# Side-chain swaps in a nanobody designed against a stress-response A/B barrel protein

Target sequence, a stress-response A/B barrel domain-containing protein from Dikarya: MTIVHIVLFEFKPTVGLATIQDVCSRMLNLRTQCIHPTSQKPYIRASSGGRDNSPEGQQGGFSHGFVVEFENEDDRKYYLEKDPAHLSFVKSLDGIMQRARIVDYEPGVF

Starting nanobody (VHH) sequence: QVQLQESGGGLVQPGGSLRLSCAASGFTESLSAMYWVRQAPGEGREWVSVIIGSNGAAYYADSVKGRFTIARDNVKNTLYLLMDSLKSDDTAVYYCAAVSLSIETGKATAHWGQGTQVTVSS

Predicted complex (target, then binder):
Amino acid sequence: MTIVHIVLFEFKPTVGLATIQDVCSRMLNLRTQCIHPTSQKPYIRASSGGRDNSPEGQQGGFSHGFVVEFENEDDRKYYLEKDPAHLSFVKSLDGIMQRARIVDYEPGVF
Amino acid sequence: QVQLQESGGGLVQPGGSLRLSCAASGFTESLSAMYWVRQAPGEGREWVSVIIGSNGAAYYADSVKGRFTIARDNVKNTLYLLMDSLKSDDTAVYYCAAVSLSIETGKATAHWGQGTQVTVSS
């Protein structure tokens, strides 16, 4: 069953636009980089993201949002725990990221 | 036809060194990532190291950090794994893998070599 992984970013105030855009591109590029060693194939089903433009003012300080979809829990587990492209991306955020907020769900499960 | 061909494996004593090579041919698309992955007897495939195509950043599994070095020669289109201070736990088949990206379709495709055996034994 599809897993939806939502990530919200708040960048440190010293981080400029060029760095923000680079991080966003690299976040989206993970879909093209991450392969599962068992299936030997890319396993991120879909990925999208962008800069917040909500007029409601409920962003809580987060400026960018991303949605990543996996086919199943095993692919999400590998992504979070083992995938070297993802882990290297996360490490590269040291000194750049103020906070991240993560929410995951299965569509239709409440 | 795209191909990845590993070489450089062999039998080595503990504490020894090896250099693995992976020749990439037939690629007309950019490579978004390149990997070394290993499979020990009776185990699944595990990543060893990755180099990211866009910025050349390299990362290593904790078990090999400080002992192994991944490098890419863009002129020769060859990926290397320099292995130092080898241990018996490093015994495995080592695979080269790469992800190519089609600019036109956005499709990413994974490619794998056939592997090279590394055996660390006294």
């Amino acid at each position: 069953m599809t897993i939806v992984h939502i990530v919200l970013f708040e960048f440190k105030p010293t981080v400029g636009l060029a760095t923000i855009q680079d991080v966003c591109s690299r976040m989206l590029n993970l879909r093209t980089q991450c392969i599962h060693p068992t299936s030997q194939k890319p396993y991120i089903r879909a990925s999208s993201g962008g800069r917040d433009n909500s007029p409601e003012g409920q962003q809580g300080g987060f400026s960018h949002g991303f949605v990543v979809e996996f086919e199943n829990e095993d692919d999400r587990k590998y992504y979070l725990e083992k995938d070297p492209a993802h882990l290297s991306f996360v490490k590269s955020l040291d000194g750049i990221m103020q906070r991240a907020r993560i929410v995951d769900y299965e569509p239709g499960v409440f | 036809q795209v191909q990845l061909q590993e070489s450089g494996g062999g039998l080595v004593q503990p504490g020894g060194s090896l250099r693995l090579s992976c020749a990439a041919s037939g690629f007309t698309e950019s490579l978004s990532a390149m990997y070394w992955v290993r499979q020990a007897p009776g185990e699944g495939r595990e990543w060893v190291s990755v180099i990211i195509g866009s910025n050349g950043a390299a990362y290593y599994a904790d078990s090999v950090k400080g002992r192994f070095t991944i490098a890419r020669d863009n002129v020769k289109n060859t990926l290397y794994l320099l292995m130092d201070s080898l241990k018996s736990d490093d015994t495995a088949v080592y695979y080269c893998a790469a992800v190519s990206l089609s600019i036109e379709t956005g499709k990413a495709t994974a490619h794998w070599g056939q592997g090279t055996q590394v055996t660390v034994s006294s």

The site comprised two stretches of the target: helix and loop residues from Asn29 to Pro42, and helical residues from Tyr78 to Ser88. Numbering ran sequentially along each chain and followed no antibody scheme. All structures and outcomes were computed rather than measured, with effects on binding inferred from the interfaces of predicted complexes.

In the starting model, the binder's CDR1 lay against target Thr32, Gln33, Ile35 and Pro84. CDR2 reached target Gln33, Pro84 and Ser88, while CDR3 covered target Thr32 and Ile35. The binder's framework also took part, with Arg45 and Trp112 hydrogen-bonding to target Gln40, and Trp47 to the backbone of target Lys82. Each mutant was compared with the parent sequence, meaning the best design up to that point.

## Tyr35 to Leu and Leu101 to Ile

The first mutant combined Tyr35 to Leu in CDR1 with Leu101 to Ile in CDR3. The tyrosine had hydrogen-bonded to the backbone of target Gln33 and rested against target Ile35 and Pro84, while Leu101 had touched target Thr32. The calculation disfavored the pair. No reliable binding arrangement emerged. Leucine cannot supply the tyrosine's hydrogen bond, but the effects of the two swaps could not be separated.

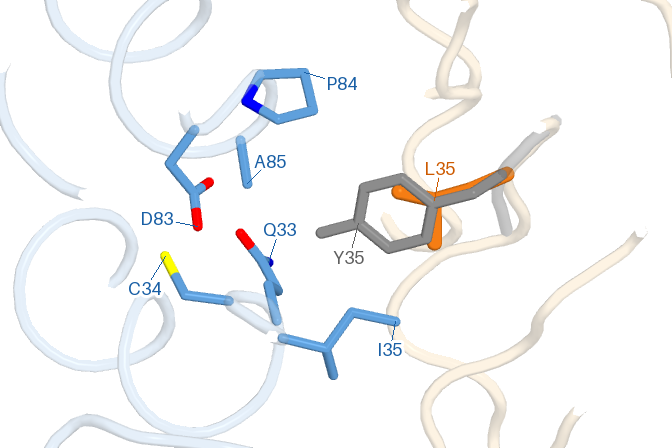
Tyr35 to Leu is overlaid on the parent's pose near target Gln33, Ile35 and Pro84, with the old side chain gray, the new one orange and target residues blue. Dashes in these pictures mark polar contacts in a single prediction; the text goes by what most predictions agree on, which may be fewer bonds.

## Tyr59 to Glu

Binder Tyr59, which lay in CDR2 against target Ser88, was changed to Glu. This swap was strongly disfavored, and the nanobody could not be placed with confidence. One possible reason was the cost of partly burying a carboxylate, a group that prefers to stay hydrated.

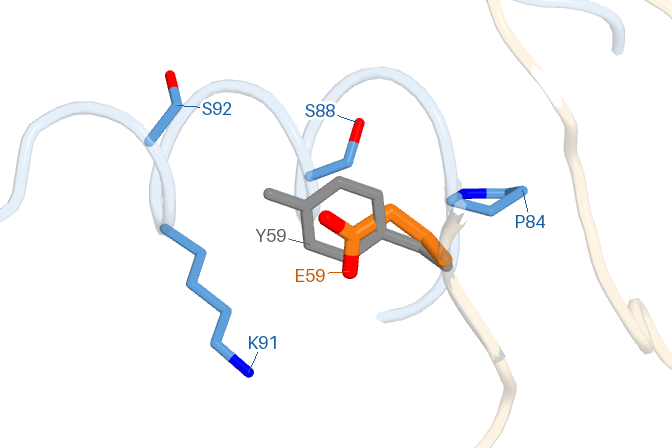
Tyr59 to Glu is overlaid on the parent's pose beside target Pro84, Ser88 and Lys91.

## Ala33 to Leu and Tyr59 to Asn

Ala33 to Leu in CDR1 was paired with Tyr59 to Asn in CDR2, replacing residues that had touched target Gln33 and Ser88, respectively. The calculation strongly disfavored the mutant and left its position on the target uncertain. Added bulk at 33, a polar amide at 59 or both could have been responsible.

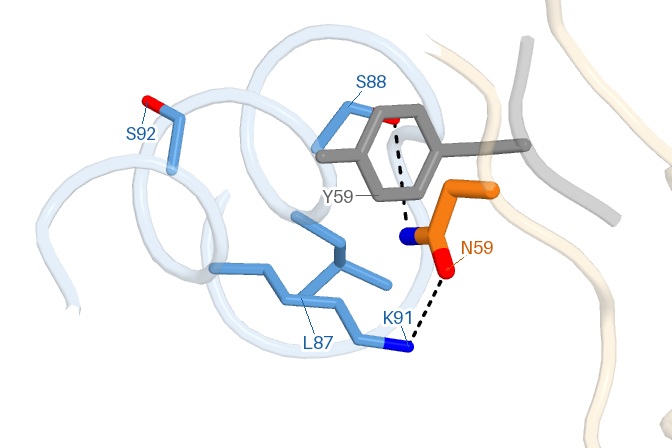
Tyr59 to Asn is shown with target Leu87, Ser88 and Lys91.

## Tyr35 to Lys

Swapping binder Tyr35 to Lys put a flexible, charged chain where the phenol had met target Gln33, Ile35 and Pro84. Lysine was heavily disfavored. There was no dependable complex to inspect, but a charge probably suited the nonpolar surfaces of target Ile35 and Pro84 poorly.

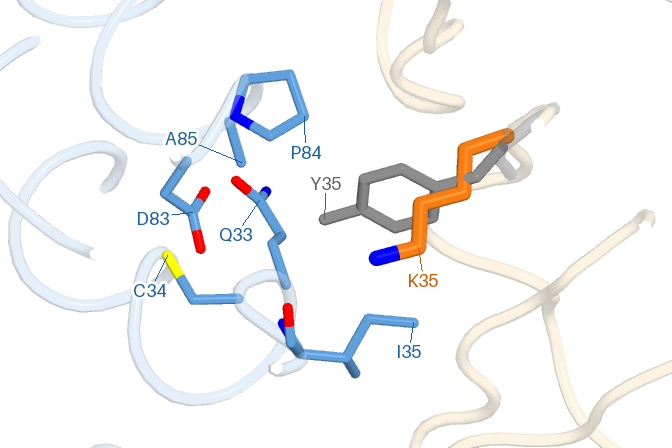
Tyr35 to Lys is superimposed on the parent's pose among target Gln33, Ile35 and Pro84.

## Ala33 to Gln

Binder Ala33, whose methyl group sat against target Gln33, was changed to Gln. The mutant was disfavored by the calculation, and its contacts could not be assigned. Limited room at position 33 would explain this result and would also fit the earlier mutant carrying leucine there.

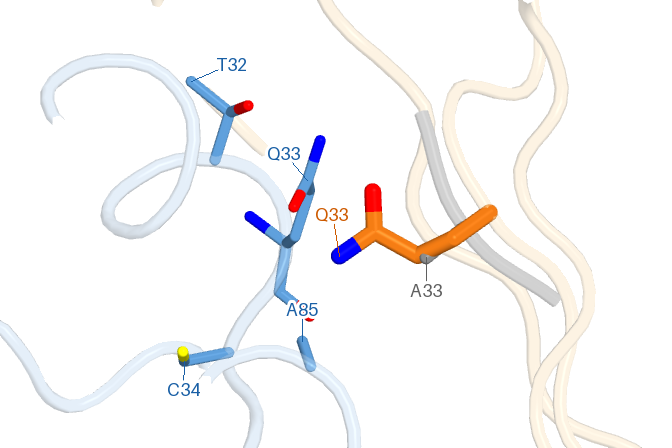
Ala33 to Gln is overlaid on the parent's pose near target Thr32, Gln33 and Ala85.

## Tyr35 to Phe

Tyr35 to Phe kept the binder's aromatic ring, which had touched target Ile35 and Pro84, and removed the hydroxyl available to the backbone of target Gln33. The calculation disfavored it by a wide margin and found no convincing pose. Because the two residues differ only by that hydroxyl, the hydrogen bond appeared to be an important anchor.

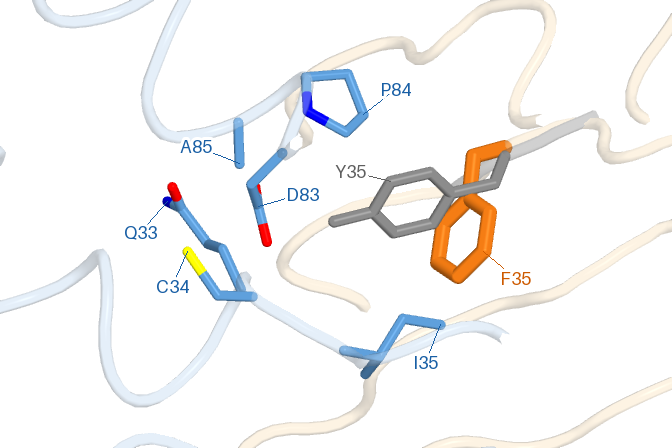
Tyr35 to Phe is drawn on the parent's pose with target Gln33, Ile35 and Pro84.

## Ser32 to Asp and Tyr35 to Ile

Two CDR1 swaps, Ser32 to Asp and Tyr35 to Ile, replaced residues that had hydrogen-bonded to the backbones of target Thr32 and Gln33, respectively. Together they were strongly disfavored, and the modelled complex was unreliable. Loss of the tyrosine was a plausible cause, given the other results at 35, although this mutant did not isolate it.

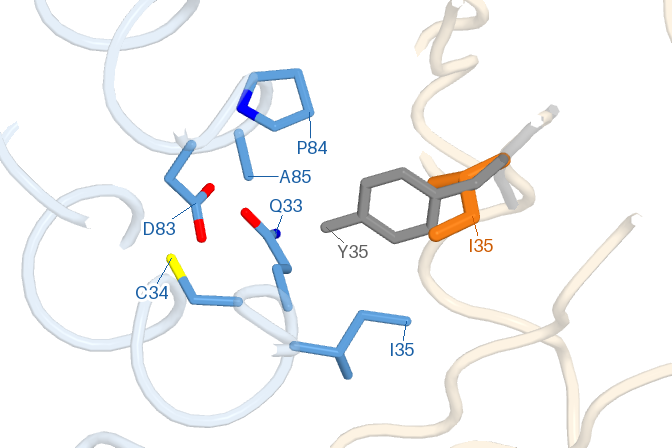
Tyr35 to Ile is superimposed on the parent's pose near target Gln33, Ile35 and Pro84.

## Val99 to Ile

In CDR3, Val99 to Ile added one carbon to a side chain that rested on target Ile35. The calculation strongly disfavored the swap. No trustworthy contacts could be read, but such sensitivity to a small addition suggested a tightly enclosed position.

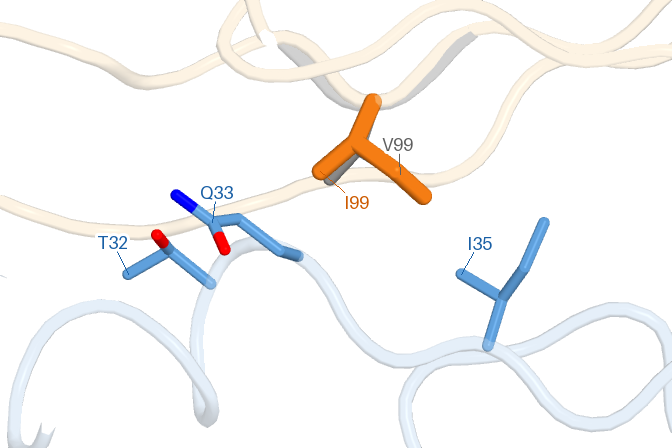
Val99 to Ile is overlaid on the parent's pose beside target Thr32, Gln33 and Ile35.

## Tyr59 to Val

Tyr59 to Val exchanged the CDR2 ring that lay against target Ser88 for a short, branched side chain. This mutant was strongly favored and became the parent sequence.

Val59 only grazed target Pro84 and Ser88, so new contacts did not explain the gain. Removing the bulky ring may have let the rest of the nanobody seat better. A preference for a small nonpolar group would also fit the results for the Glu and Asn mutants.

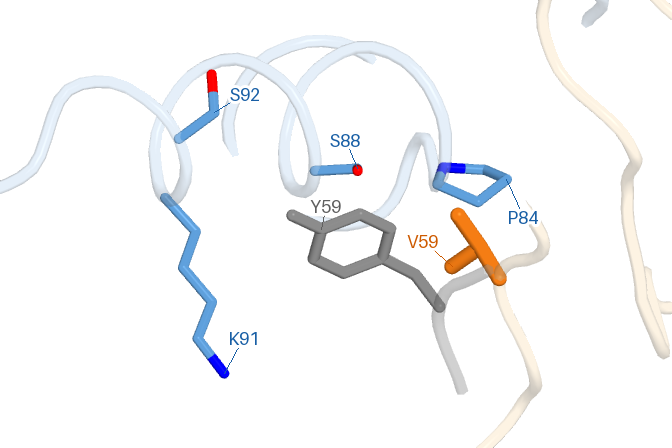
Tyr59 to Val is shown with target Pro84, Ser88 and Lys91.

## Gly106 to Ile

Gly106, a CDR3 residue with no persistent target contact, was changed to Ile. The calculation disfavored the change. Isoleucine made no lasting contact either, leaving the interface without an explanation. Glycine allows backbone angles that branched residues resist, so the swap may have strained the loop.

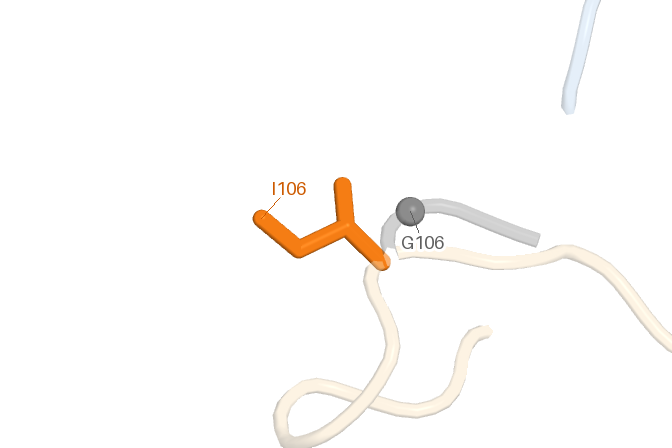
Gly106 to Ile is shown with no target residue near enough to draw.

## Ser32 to Asp

Ser32 to Asp was tested alone, at the CDR1 position that touched target Thr32 and hydrogen-bonded to its backbone. It was neither favored nor disfavored, and serine was retained. Asp32 lay against target Thr32 and Gln33 and hydrogen-bonded to both, apparently an even trade. This tolerance pointed toward Tyr35 to Ile as the liability in the earlier pair, although the parent sequence had since changed.

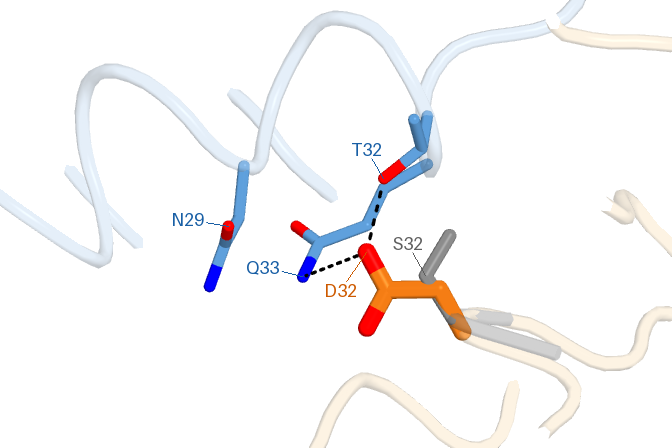
Ser32 to Asp appears beside target Asn29, Thr32 and Gln33.

## Thr109 to Val

Thr109 in CDR3, which only brushed target Pro42, was swapped for the similarly shaped Val. The calculation was indifferent, and the parent sequence stood. Valine kept the same marginal contact. Elsewhere, binder Leu101 lost its packing with target Thr32, as did binder Trp112 with target Ile35, suggesting that neither contact was decisive.

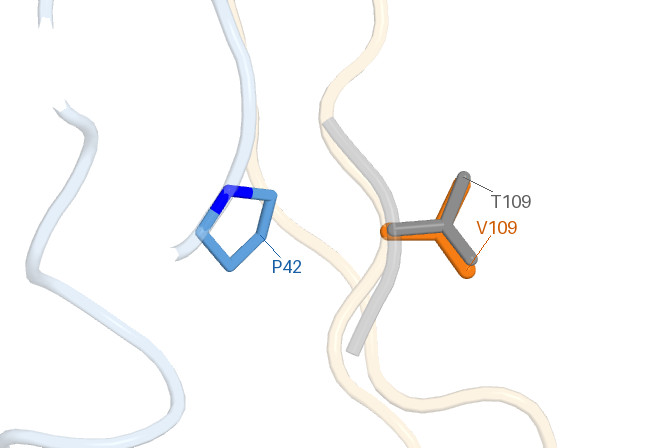
Thr109 to Val is shown next to target Pro42.

## Val99 to Thr

Binder Val99, which in the current parent sequence rested on target Thr32, was changed to Thr. The swap was favored by the calculation and carried forward.

Thr99 kept the packing and added a hydrogen bond to the backbone of target Thr32. Binder Ser32 gave up its own bond to that backbone, and binder Leu101 lost contact with the same residue. Threonine probably suited the position because it supplied a hydroxyl at about the size of valine, whereas isoleucine had added bulk.

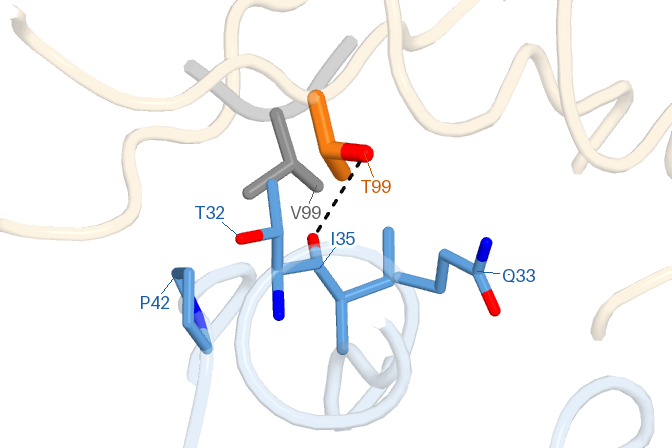
Val99 to Thr is drawn with target Thr32, Gln33, Ile35 and Pro42.

## Ser32 to Gln and Val59 to Tyr

This mutant combined Ser32 to Gln with Val59 to Tyr. In the parent sequence, Ser32 touched target Thr32 and hydrogen-bonded to target Gln33, while Val59 skimmed target Pro84 and Ser88. The combination was strongly disfavored and had no well-defined placement. The restored tyrosine was the likelier cause, since its removal had been strongly favored.

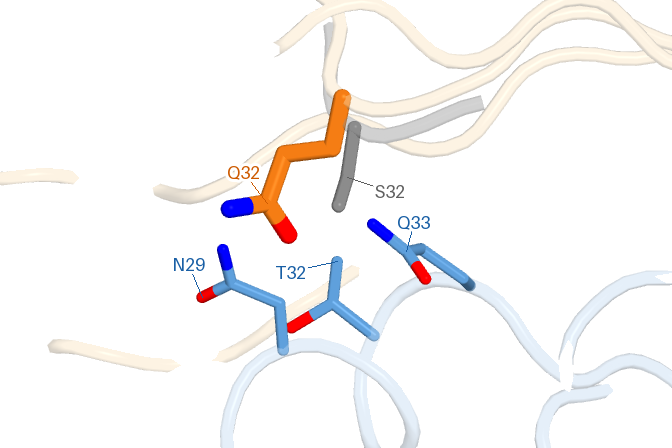
Ser32 to Gln is overlaid on the parent's pose near target Asn29, Thr32 and Gln33.

## Lys107 to Glu and Ala108 to Pro

Adjacent CDR3 residues were swapped together, Lys107 to Glu and Ala108 to Pro. The lysine had lacked a consistent partner, and the alanine had touched target Thr32 and Pro42. The calculation favored this mutant, which became the parent sequence.

Glu107 formed a salt bridge with target Arg31, and Pro108 fitted against target Arg31, Thr32 and Pro42. Binder Leu101 also regained its contact with target Thr32. The charge reversal plausibly turned repulsion into attraction, and proline may have stiffened the loop while extending its packing. Neither swap was tested alone, so the credit remained with the pair.

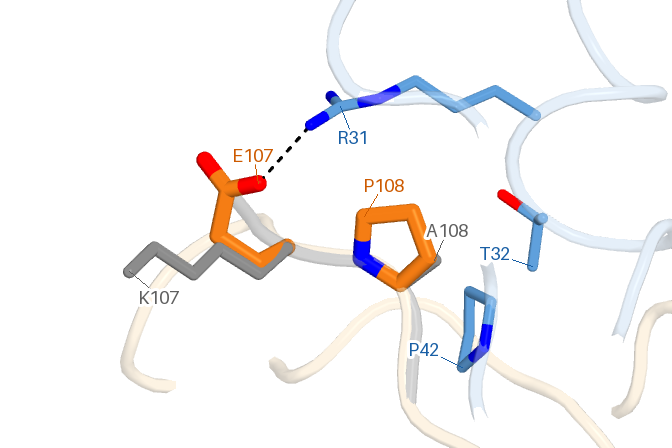
Lys107 to Glu and Ala108 to Pro are shown with target Arg31, Thr32 and Pro42.

## Ser32 to Gln

Binder Ser32, still lying against target Thr32 and hydrogen-bonded to target Gln33, was changed to Gln on its own. The calculation showed no clear preference, so serine stayed. Gln32 reproduced both interactions, although binder Val59 lost its packing against target Pro84. The result supported the inference that tyrosine at 59 had been the problem when the two swaps were combined.

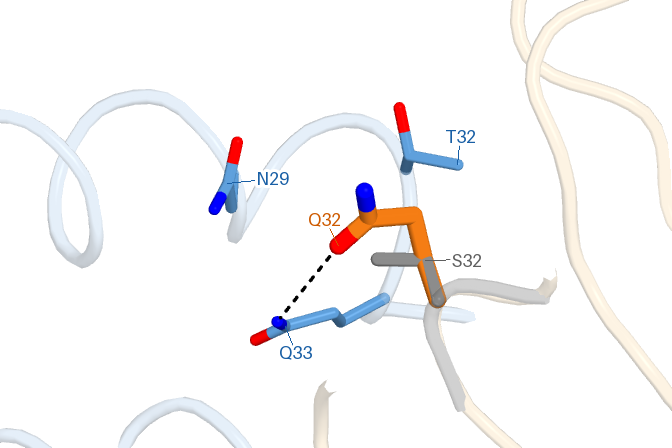
Ser32 to Gln appears with target Asn29, Thr32 and Gln33.

## The resulting design and the target's preferences

The best design carried Tyr59 to Val, Val99 to Thr, Lys107 to Glu and Ala108 to Pro. It was strongly favored over the starting sequence, and its interface was predicted with confidence.

Final nanobody sequence: QVQLQESGGGLVQPGGSLRLSCAASGFTESLSAMYWVRQAPGEGREWVSVIIGSNGAAVYADSVKGRFTIARDNVKNTLYLLMDSLKSDDTAVYYCAATSLSIETGEPTAHWGQGTQVTVSS

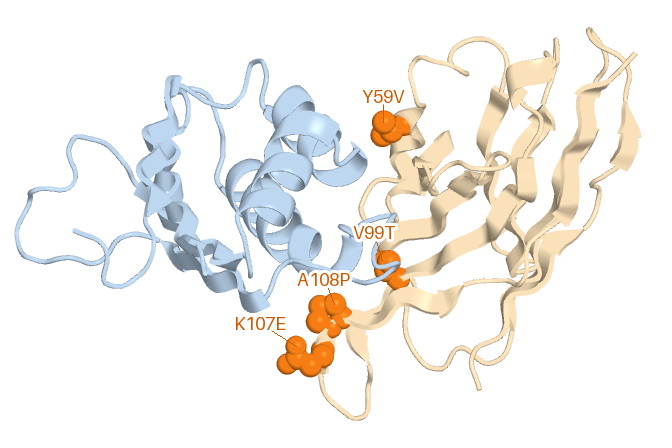
The whole final complex is shown with the target pale blue, the binder pale orange and the side chains that differ from the start as orange spheres.

The predictions favored a binder that offered hydroxyl groups to the target backbone, with Tyr35 reaching target Gln33 and Thr99 reaching target Thr32. They also favored a compact nonpolar residue at binder position 59, and the acidic Glu107 together with Pro108 beside target Arg31. In the final model, binder Trp47 and Val50 covered target Pro84, and binder Arg45 and Trp112 held target Gln40, although these four positions were never varied.

Binder position 32 accepted Ser, Asp or Gln, all able to hydrogen-bond, and position 109 accepted Thr or Val. The predictions argued against replacing Tyr35, even with Phe, and against enlarging Ala33 or the residue at 99. They likewise disfavored Tyr or Glu at 59, and Ile in place of the loop glycine at 106.